Exploring a nanobody interface with fructose-2,6-bisphosphatase

The target, a fructose-2,6-bisphosphatase sequence from Alphaproteobacteria: MADVTIADHASPAARTGIITLARHGEPALSRKVRLNAPEYGAWWARYEVGGLKDGQSPPDGLIQIARDADVIIASTRRRAIETANAVVAGKAYAADEAFIEAPLPPPPWPTWIRMSPKRLGFFARFWWWFFDHHGGQETRAQAEVRADQVADRLIALADQGQDVLVLAHGFFNWMIARSLKRRGLTKLLDQGHGYWSLKRFRRT

The starting binder, a nanobody: QLQLVESGGGLVQAGGSMRLSCAASRNIIDYGMGWHRQAPGKQRELVAKIFLDHTKYADSVKGRFTISRDNTKNTVYLQMNSLKVEDTAVYYCAALDLPTLDSYWGQGTQVTVSS

Structure prediction before any mutation:
Amino acid sequence: MADVTIADHASPAARTGIITLARHGEPALSRKVRLNAPEYGAWWARYEVGGLKDGQSPPDGLIQIARDADVIIASTRRRAIETANAVVAGKAYAADEAFIEAPLPPPPWPTWIRMSPKRLGFFARFWWWFFDHHGGQETRAQAEVRADQVADRLIALADQGQDVLVLAHGFFNWMIARSLKRRGLTKLLDQGHGYWSLKRFRRT
Amino acid sequence: QLQLVESGGGLVQAGGSMRLSCAASRNIIDYGMGWHRQAPGKQRELVAKIFLDHTKYADSVKGRFTISRDNTKNTVYLQMNSLKVEDTAVYYCAALDLPTLDSYWGQGTQVTVSS
């Protein structure tokens, strides 16, 4: 009883699957504070372990994409896991740390400069990206390698005919998208950078 | 659509000085600006970058090169002093758009340092 045909999984892999990158829902941690750079570092650490704000519903379009997806992957961050649980309605998904957000060290600024976490995050990302301000954490170059490796994994699944949904983060999803475009995939949809927003790609 | 045009390259003796200019087609105050170089057969490498009053230099040029900008002329400069033969390369001006993170590159200008 041990000898059976193992090669009977045939095409639909003849079609190319669609890759969907979705940003998590709105985080619970309040942005209605003013912080200097060290205080932002502490605030970001809380953000990274935090979950979603209560009372949100995922967009219907994202729920439908999850229903139709052959493979669902979430970042291991709590906000991404909670997004996945809200979206997949009990359908199985894999949590994978390869999809976590790029780190966001506070900018190297004097303590008397204070602003909202939204503005500080913008400048922190710019310092990380433009000045290689990594604070001993993952560098831009290392994150680009991680994005390329993730993009190759997603393309391999899509080339086998699988529709793939990724539930992750705004900036790292943008980096994955850059890598997909460099590899020749066509952007089918781009809803920008908001919470719950989608980017969709296909090899043509 | 930001366009960048480098000028000021040429032939210079080792130990000499040269100033490169990069003219931008529009205001550059909100762009991260920089100079990169590529020697024959080598990868393009960072030389210097500037945003607002913050600068960063490659170790190989620190103390010899100075990046600066004149926002009224939409121009970025690279002052190169104490030039060495290994500074020979095509020098490229680059800009990073702050909101979109889109990159823009000039056509390059040749710098040749003779011994």

The site is a mostly helical, strongly aromatic patch that includes target Phe122, Phe126, Trp127, Trp129, Phe130, Phe131, Phe171 and Trp174. The binder meets it with Lys49, Phe51, His54 and Lys56 from its CDR2 loop, and Leu96, Leu98 and Leu101 from CDR3. Numbering runs sequentially along each chain and follows no antibody scheme.

All structures here are predicted, and every outcome is computed from them rather than measured. Each step makes one edit to the best design so far, called the parent.

Step 1. What does Lys49Asp do in CDR2?

Result: The variant ranks far lower than the parent. Binder Lys49 hydrogen-bonds to the backbone of target Phe130 and lies against Phe130 and Phe131, whereas the aspartate variant cannot be placed reliably. A short, negative side chain probably replaces neither lysine's reach nor its hydrogen-bond donor.

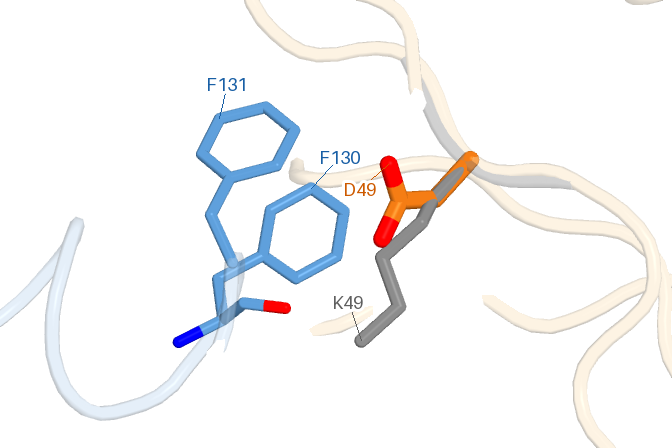
Lys49Asp laid onto the parent's pose, with the old side chain in gray, the new one in orange, and target Phe130 and Phe131 in blue. Each close-up shows one of several predicted models, with close polar atoms joined by dashes; the text counts only contacts that most of the models share.

Step 2. How does Lys56Asn fare in the same loop?

Result: It scores below the parent. Asparagine still rests against target Phe131, but the lysine's hydrogen bond to that residue's backbone is gone, plausibly because the shorter side chain cannot reach. A new contact between binder Phe51 and target Phe123 does not compensate.

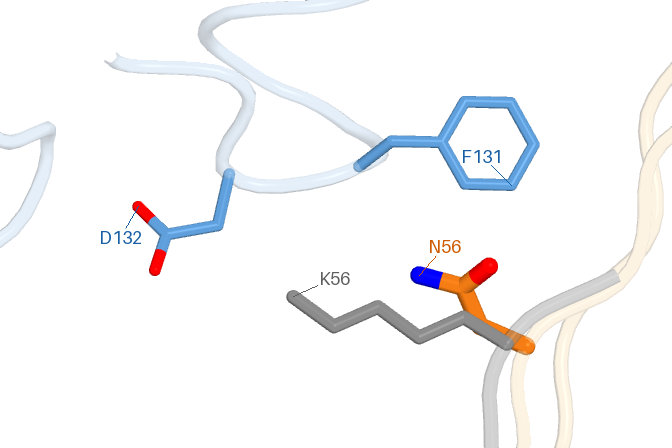
Lys56Asn beside target Phe131 and Asp132.

Step 3. What happens with His54Phe?

Result: This design ranks higher and becomes the parent. Phenylalanine keeps histidine's contacts with target Trp127 and Phe131 and adds Trp109, although binder Lys49 slips away from Phe131. A larger, nonpolar ring seems a better match for this cluster of aromatic side chains.

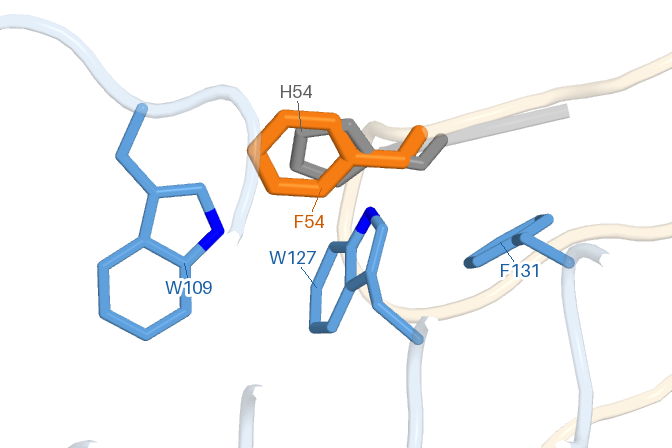
His54Phe with target Trp109, Trp127 and Phe131.

Step 4. What does Leu96Val do in CDR3?

Result: It scores far above the parent and is carried forward with Phe54. Leucine touches target Phe126, Trp129 and Phe130 in the parent, while valine touches only Phe130. However, binder Leu101 now reaches target Phe126, and binder Lys49 regains Phe131. The more compact residue may let its neighbours settle closer to the surface.

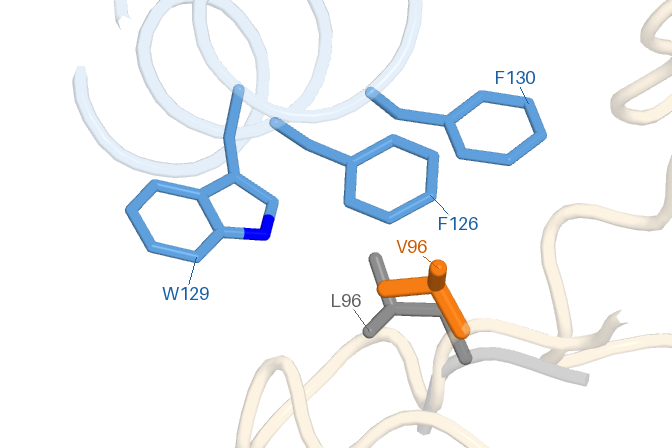
Leu96Val near target Phe126, Trp129 and Phe130.

Step 5. How does Val96Trp compare?

Result: Tryptophan ranks far lower, so valine stays. Both residues contact target Phe130, and that alone does not explain the drop. One likely reading is that the bulky indole fits poorly in the available space.

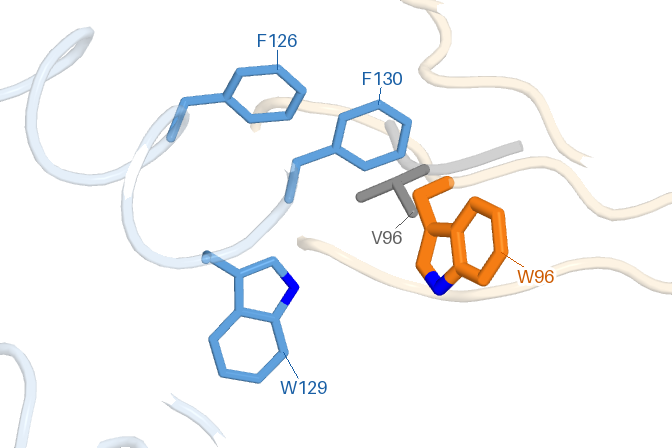
Val96Trp with target Phe126, Trp129 and Phe130.

Step 6. What follows from Leu98Asp, further along CDR3?

Result: The design scores below the parent. Leucine spans target Phe122 and Phe126, but aspartate keeps only Phe126, while binder Phe51 picks up target Phe123. Besides covering less surface, a carboxylate probably pays a price for shedding water next to nonpolar rings.

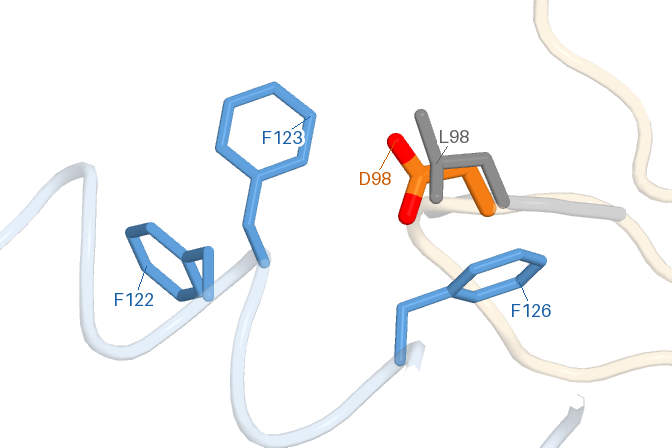
Leu98Asp beside target Phe122, Phe123 and Phe126.

Step 7. Where does Phe54Gly land?

Result: It ranks far lower than the parent. Glycine removes the ring that meets target Trp109, Trp127 and Phe131, and the prediction no longer settles on a dependable pose. Together with step 3, this suggests that the ring is an anchor, though extra loop flexibility could also contribute.

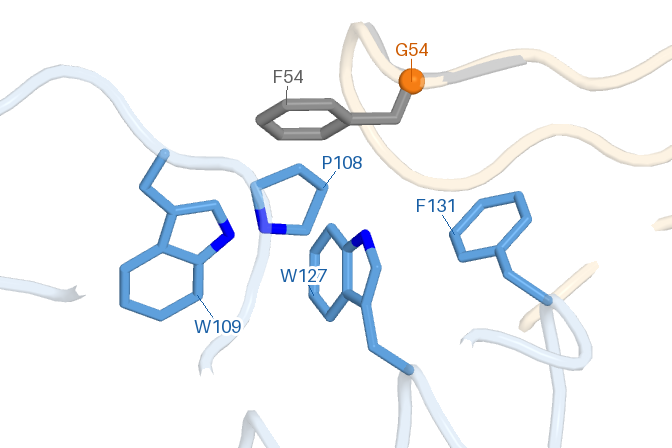
Phe54Gly laid onto the parent's pose, with target Pro108, Trp109, Trp127 and Phe131.

Step 8. What is the effect of Phe51Val in CDR2?

Result: The variant ranks lower. Valine retains target Phe126, Phe130 and Phe131 but loses Trp127, and binder Leu98 parts from target Phe122. Being hydrophobic is apparently not enough here, since covering the whole patch seems to take the breadth of a ring.

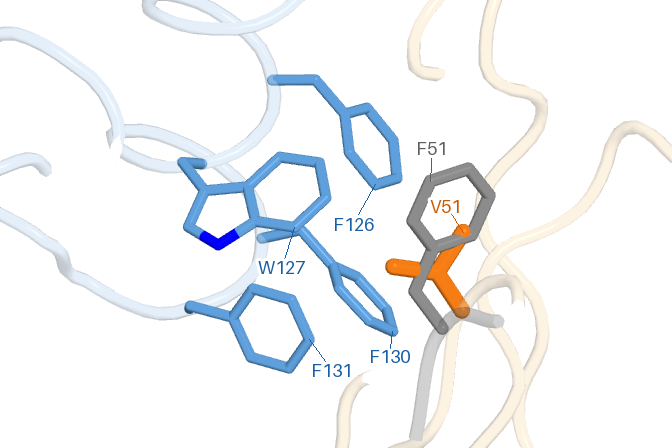
Phe51Val among target Phe126, Trp127, Phe130 and Phe131.

Step 9. How does the design respond to Lys49Trp?

Result: It scores far below the parent. Lysine lies along target Phe130 and Phe131 and bonds to the Phe130 backbone, while tryptophan yields no trustworthy placement. As with aspartate, the missing feature may be a long, flexible chain tipped with a hydrogen-bond donor.

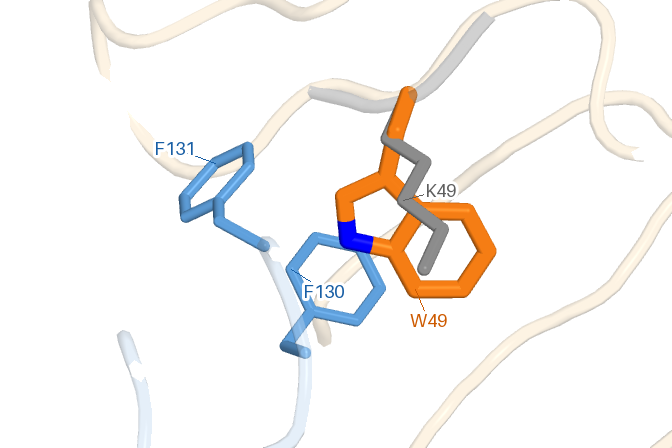
Lys49Trp laid onto the parent's pose, beside target Phe130 and Phe131.

Step 10. What about Ile50Gly, one position along?

Result: The two designs rank about level, and the parent is retained. Both isoleucine and glycine only graze target Phe130 and Phe131, so there is little direct contact to lose.

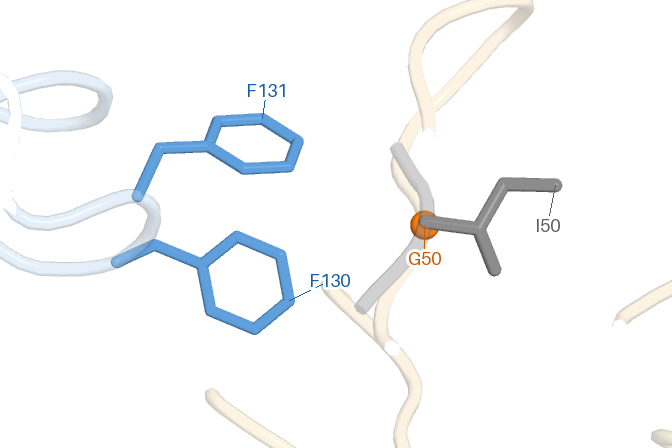
Ile50Gly with target Phe130 and Phe131.

Step 11. What does Val96Phe do?

Result: Phenylalanine scores far below valine. It adds target Phe126 and Trp129 to the existing Phe130 contact, but binder Leu101 loses those same partners. The ring appears to crowd out its neighbour, which shows how one residue can touch more of the target while the interface as a whole suffers.

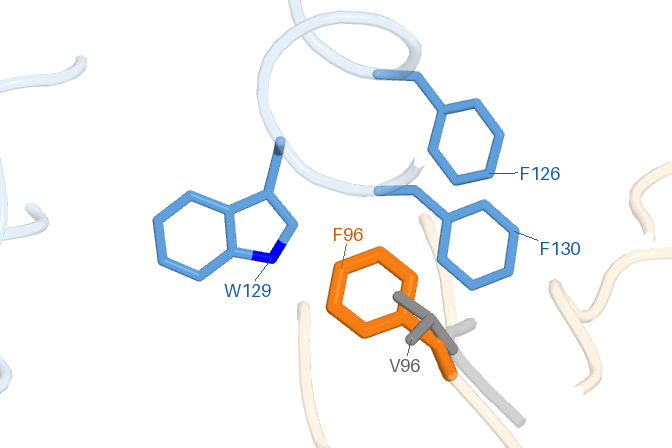
Val96Phe near target Phe126, Trp129 and Phe130.

Step 12. How does Ile50Tyr fare?

Result: It ranks lower than the parent. Tyrosine, like isoleucine, hardly reaches target Phe130 and Phe131. Elsewhere, binder Phe51 gains target Phe123 and binder Val96 gains target Phe126, so the contacts do not account for the decline.

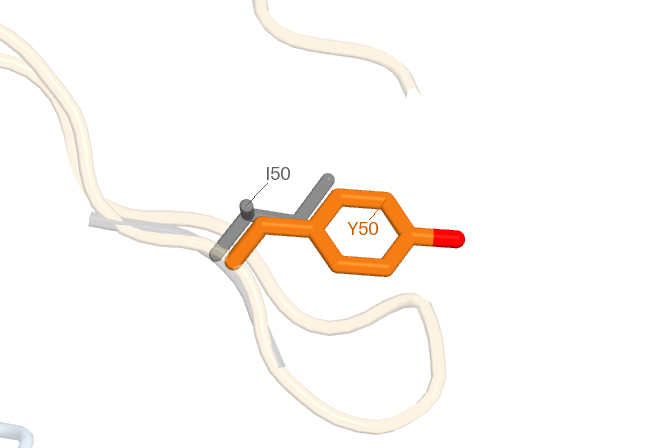
Ile50Tyr, with no target residue close enough to be drawn.

Step 13. What comes of Thr55Val in CDR2?

Result: The ranking is essentially unchanged, and the edit is not kept. Valine trades threonine's hydroxyl for a methyl group of similar size, and either residue merely brushes target Phe131.

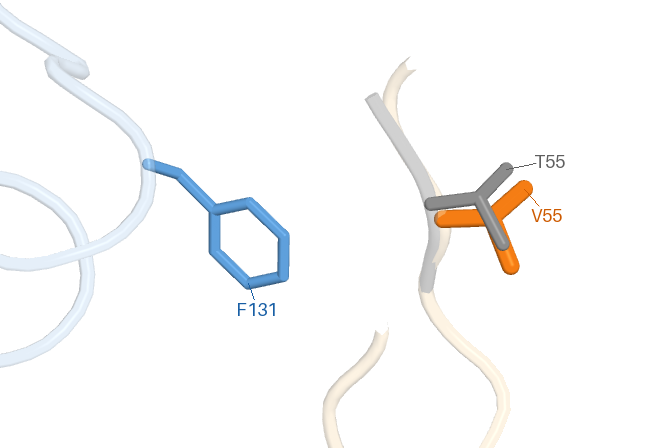
Thr55Val beside target Phe131.

Step 14. What does Met33Ile do in CDR1?

Result: It scores on a par with the parent, which keeps its methionine. The position has only marginal contact with target Phe130 before and after, consistent with a hydrophobic swap mattering little.

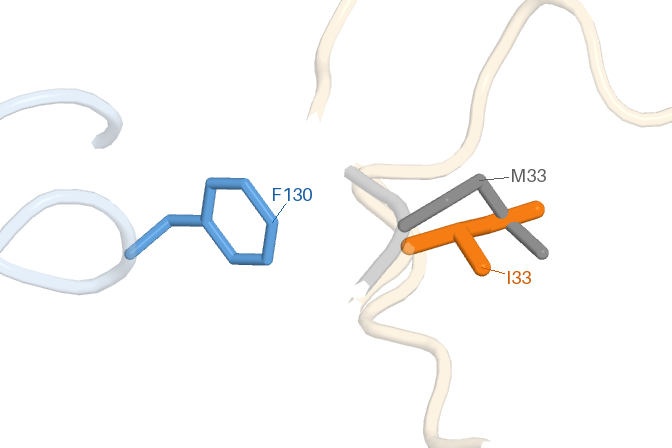
Met33Ile near target Phe130.

Step 15. What happens with Pro99Ala in CDR3?

Result: The variant scores above the parent and takes its place. Alanine, like proline, only skims target Phe122, but neighbouring binder Leu98 gains a contact with target Phe123. Releasing proline's backbone constraint may let the loop present that leucine better.

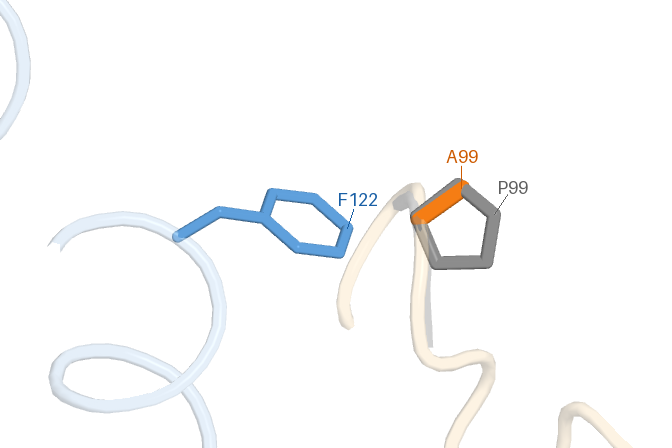
Pro99Ala beside target Phe122.

Step 16. How does Val96Pro compare?

Result: It ranks far lower, and valine stays. In this parent, valine meets target Phe126 and Phe130, whereas proline keeps only Phe130. Binder Leu98 also loses target Phe122 and Phe123, and binder Leu101 loses Phe126. Proline is compact too, but its restricted backbone probably reshapes CDR3.

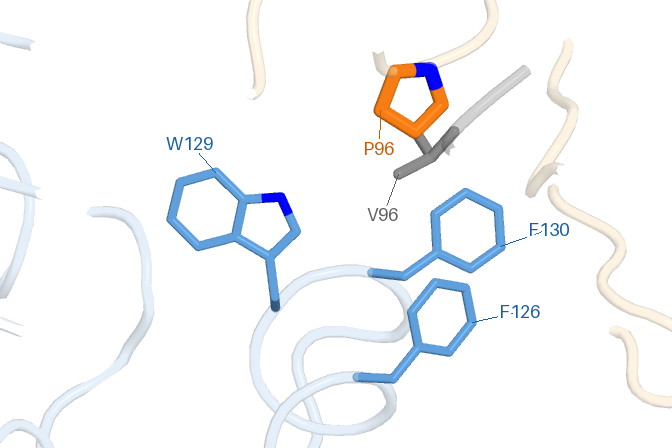
Val96Pro with target Phe126, Trp129 and Phe130.

The best design of the series is His54Phe + Leu96Val + Pro99Ala. It ranks far higher than the start, and its interface is predicted with confidence.

Its sequence: QLQLVESGGGLVQAGGSMRLSCAASRNIIDYGMGWHRQAPGKQRELVAKIFLDFTKYADSVKGRFTISRDNTKNTVYLQMNSLKVEDTAVYYCAAVDLATLDSYWGQGTQVTVSS

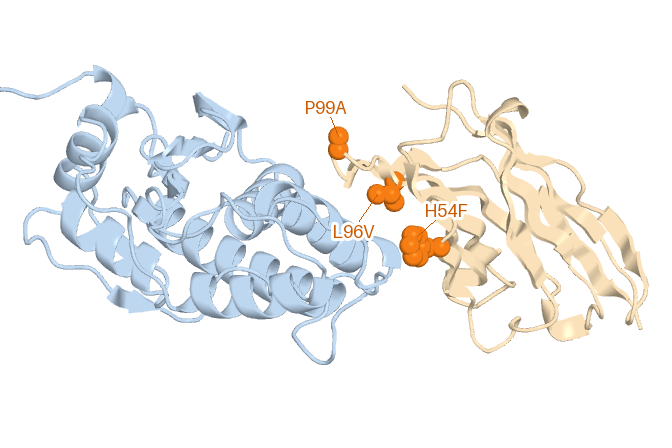
The whole final complex, with the target in pale blue, the binder in pale orange and the side chains that differ from the start as orange spheres.

For this target, the predictions favor a binder that covers the aromatic patch with nonpolar side chains and hydrogen-bonds to its exposed backbone. In CDR2, that means phenylalanine at 51, across target Phe126, Trp127, Phe130 and Phe131, and at 54, against target Trp109, Trp127 and Phe131. Binder Lys49 and Lys56 supply the bonds to the backbones of target Phe130 and Phe131.

In CDR3, the predictions favor a compact valine at 96, leucine at 98 against target Phe122, Phe123 and Phe126, and alanine over proline at 99. Binder Leu101 is never edited, but in the model it covers target Phe126, Trp129, Phe171 and Trp174, and it seems worth leaving room for.

The binder edits to avoid, by these predictions, are those that remove the rings at 51 or 54, replace either lysine, put aspartate at 98, or bring bulk or proline to 96. Binder positions 33, 50 and 55 hardly meet the target and tolerate some change, although tyrosine at 50 is disfavored.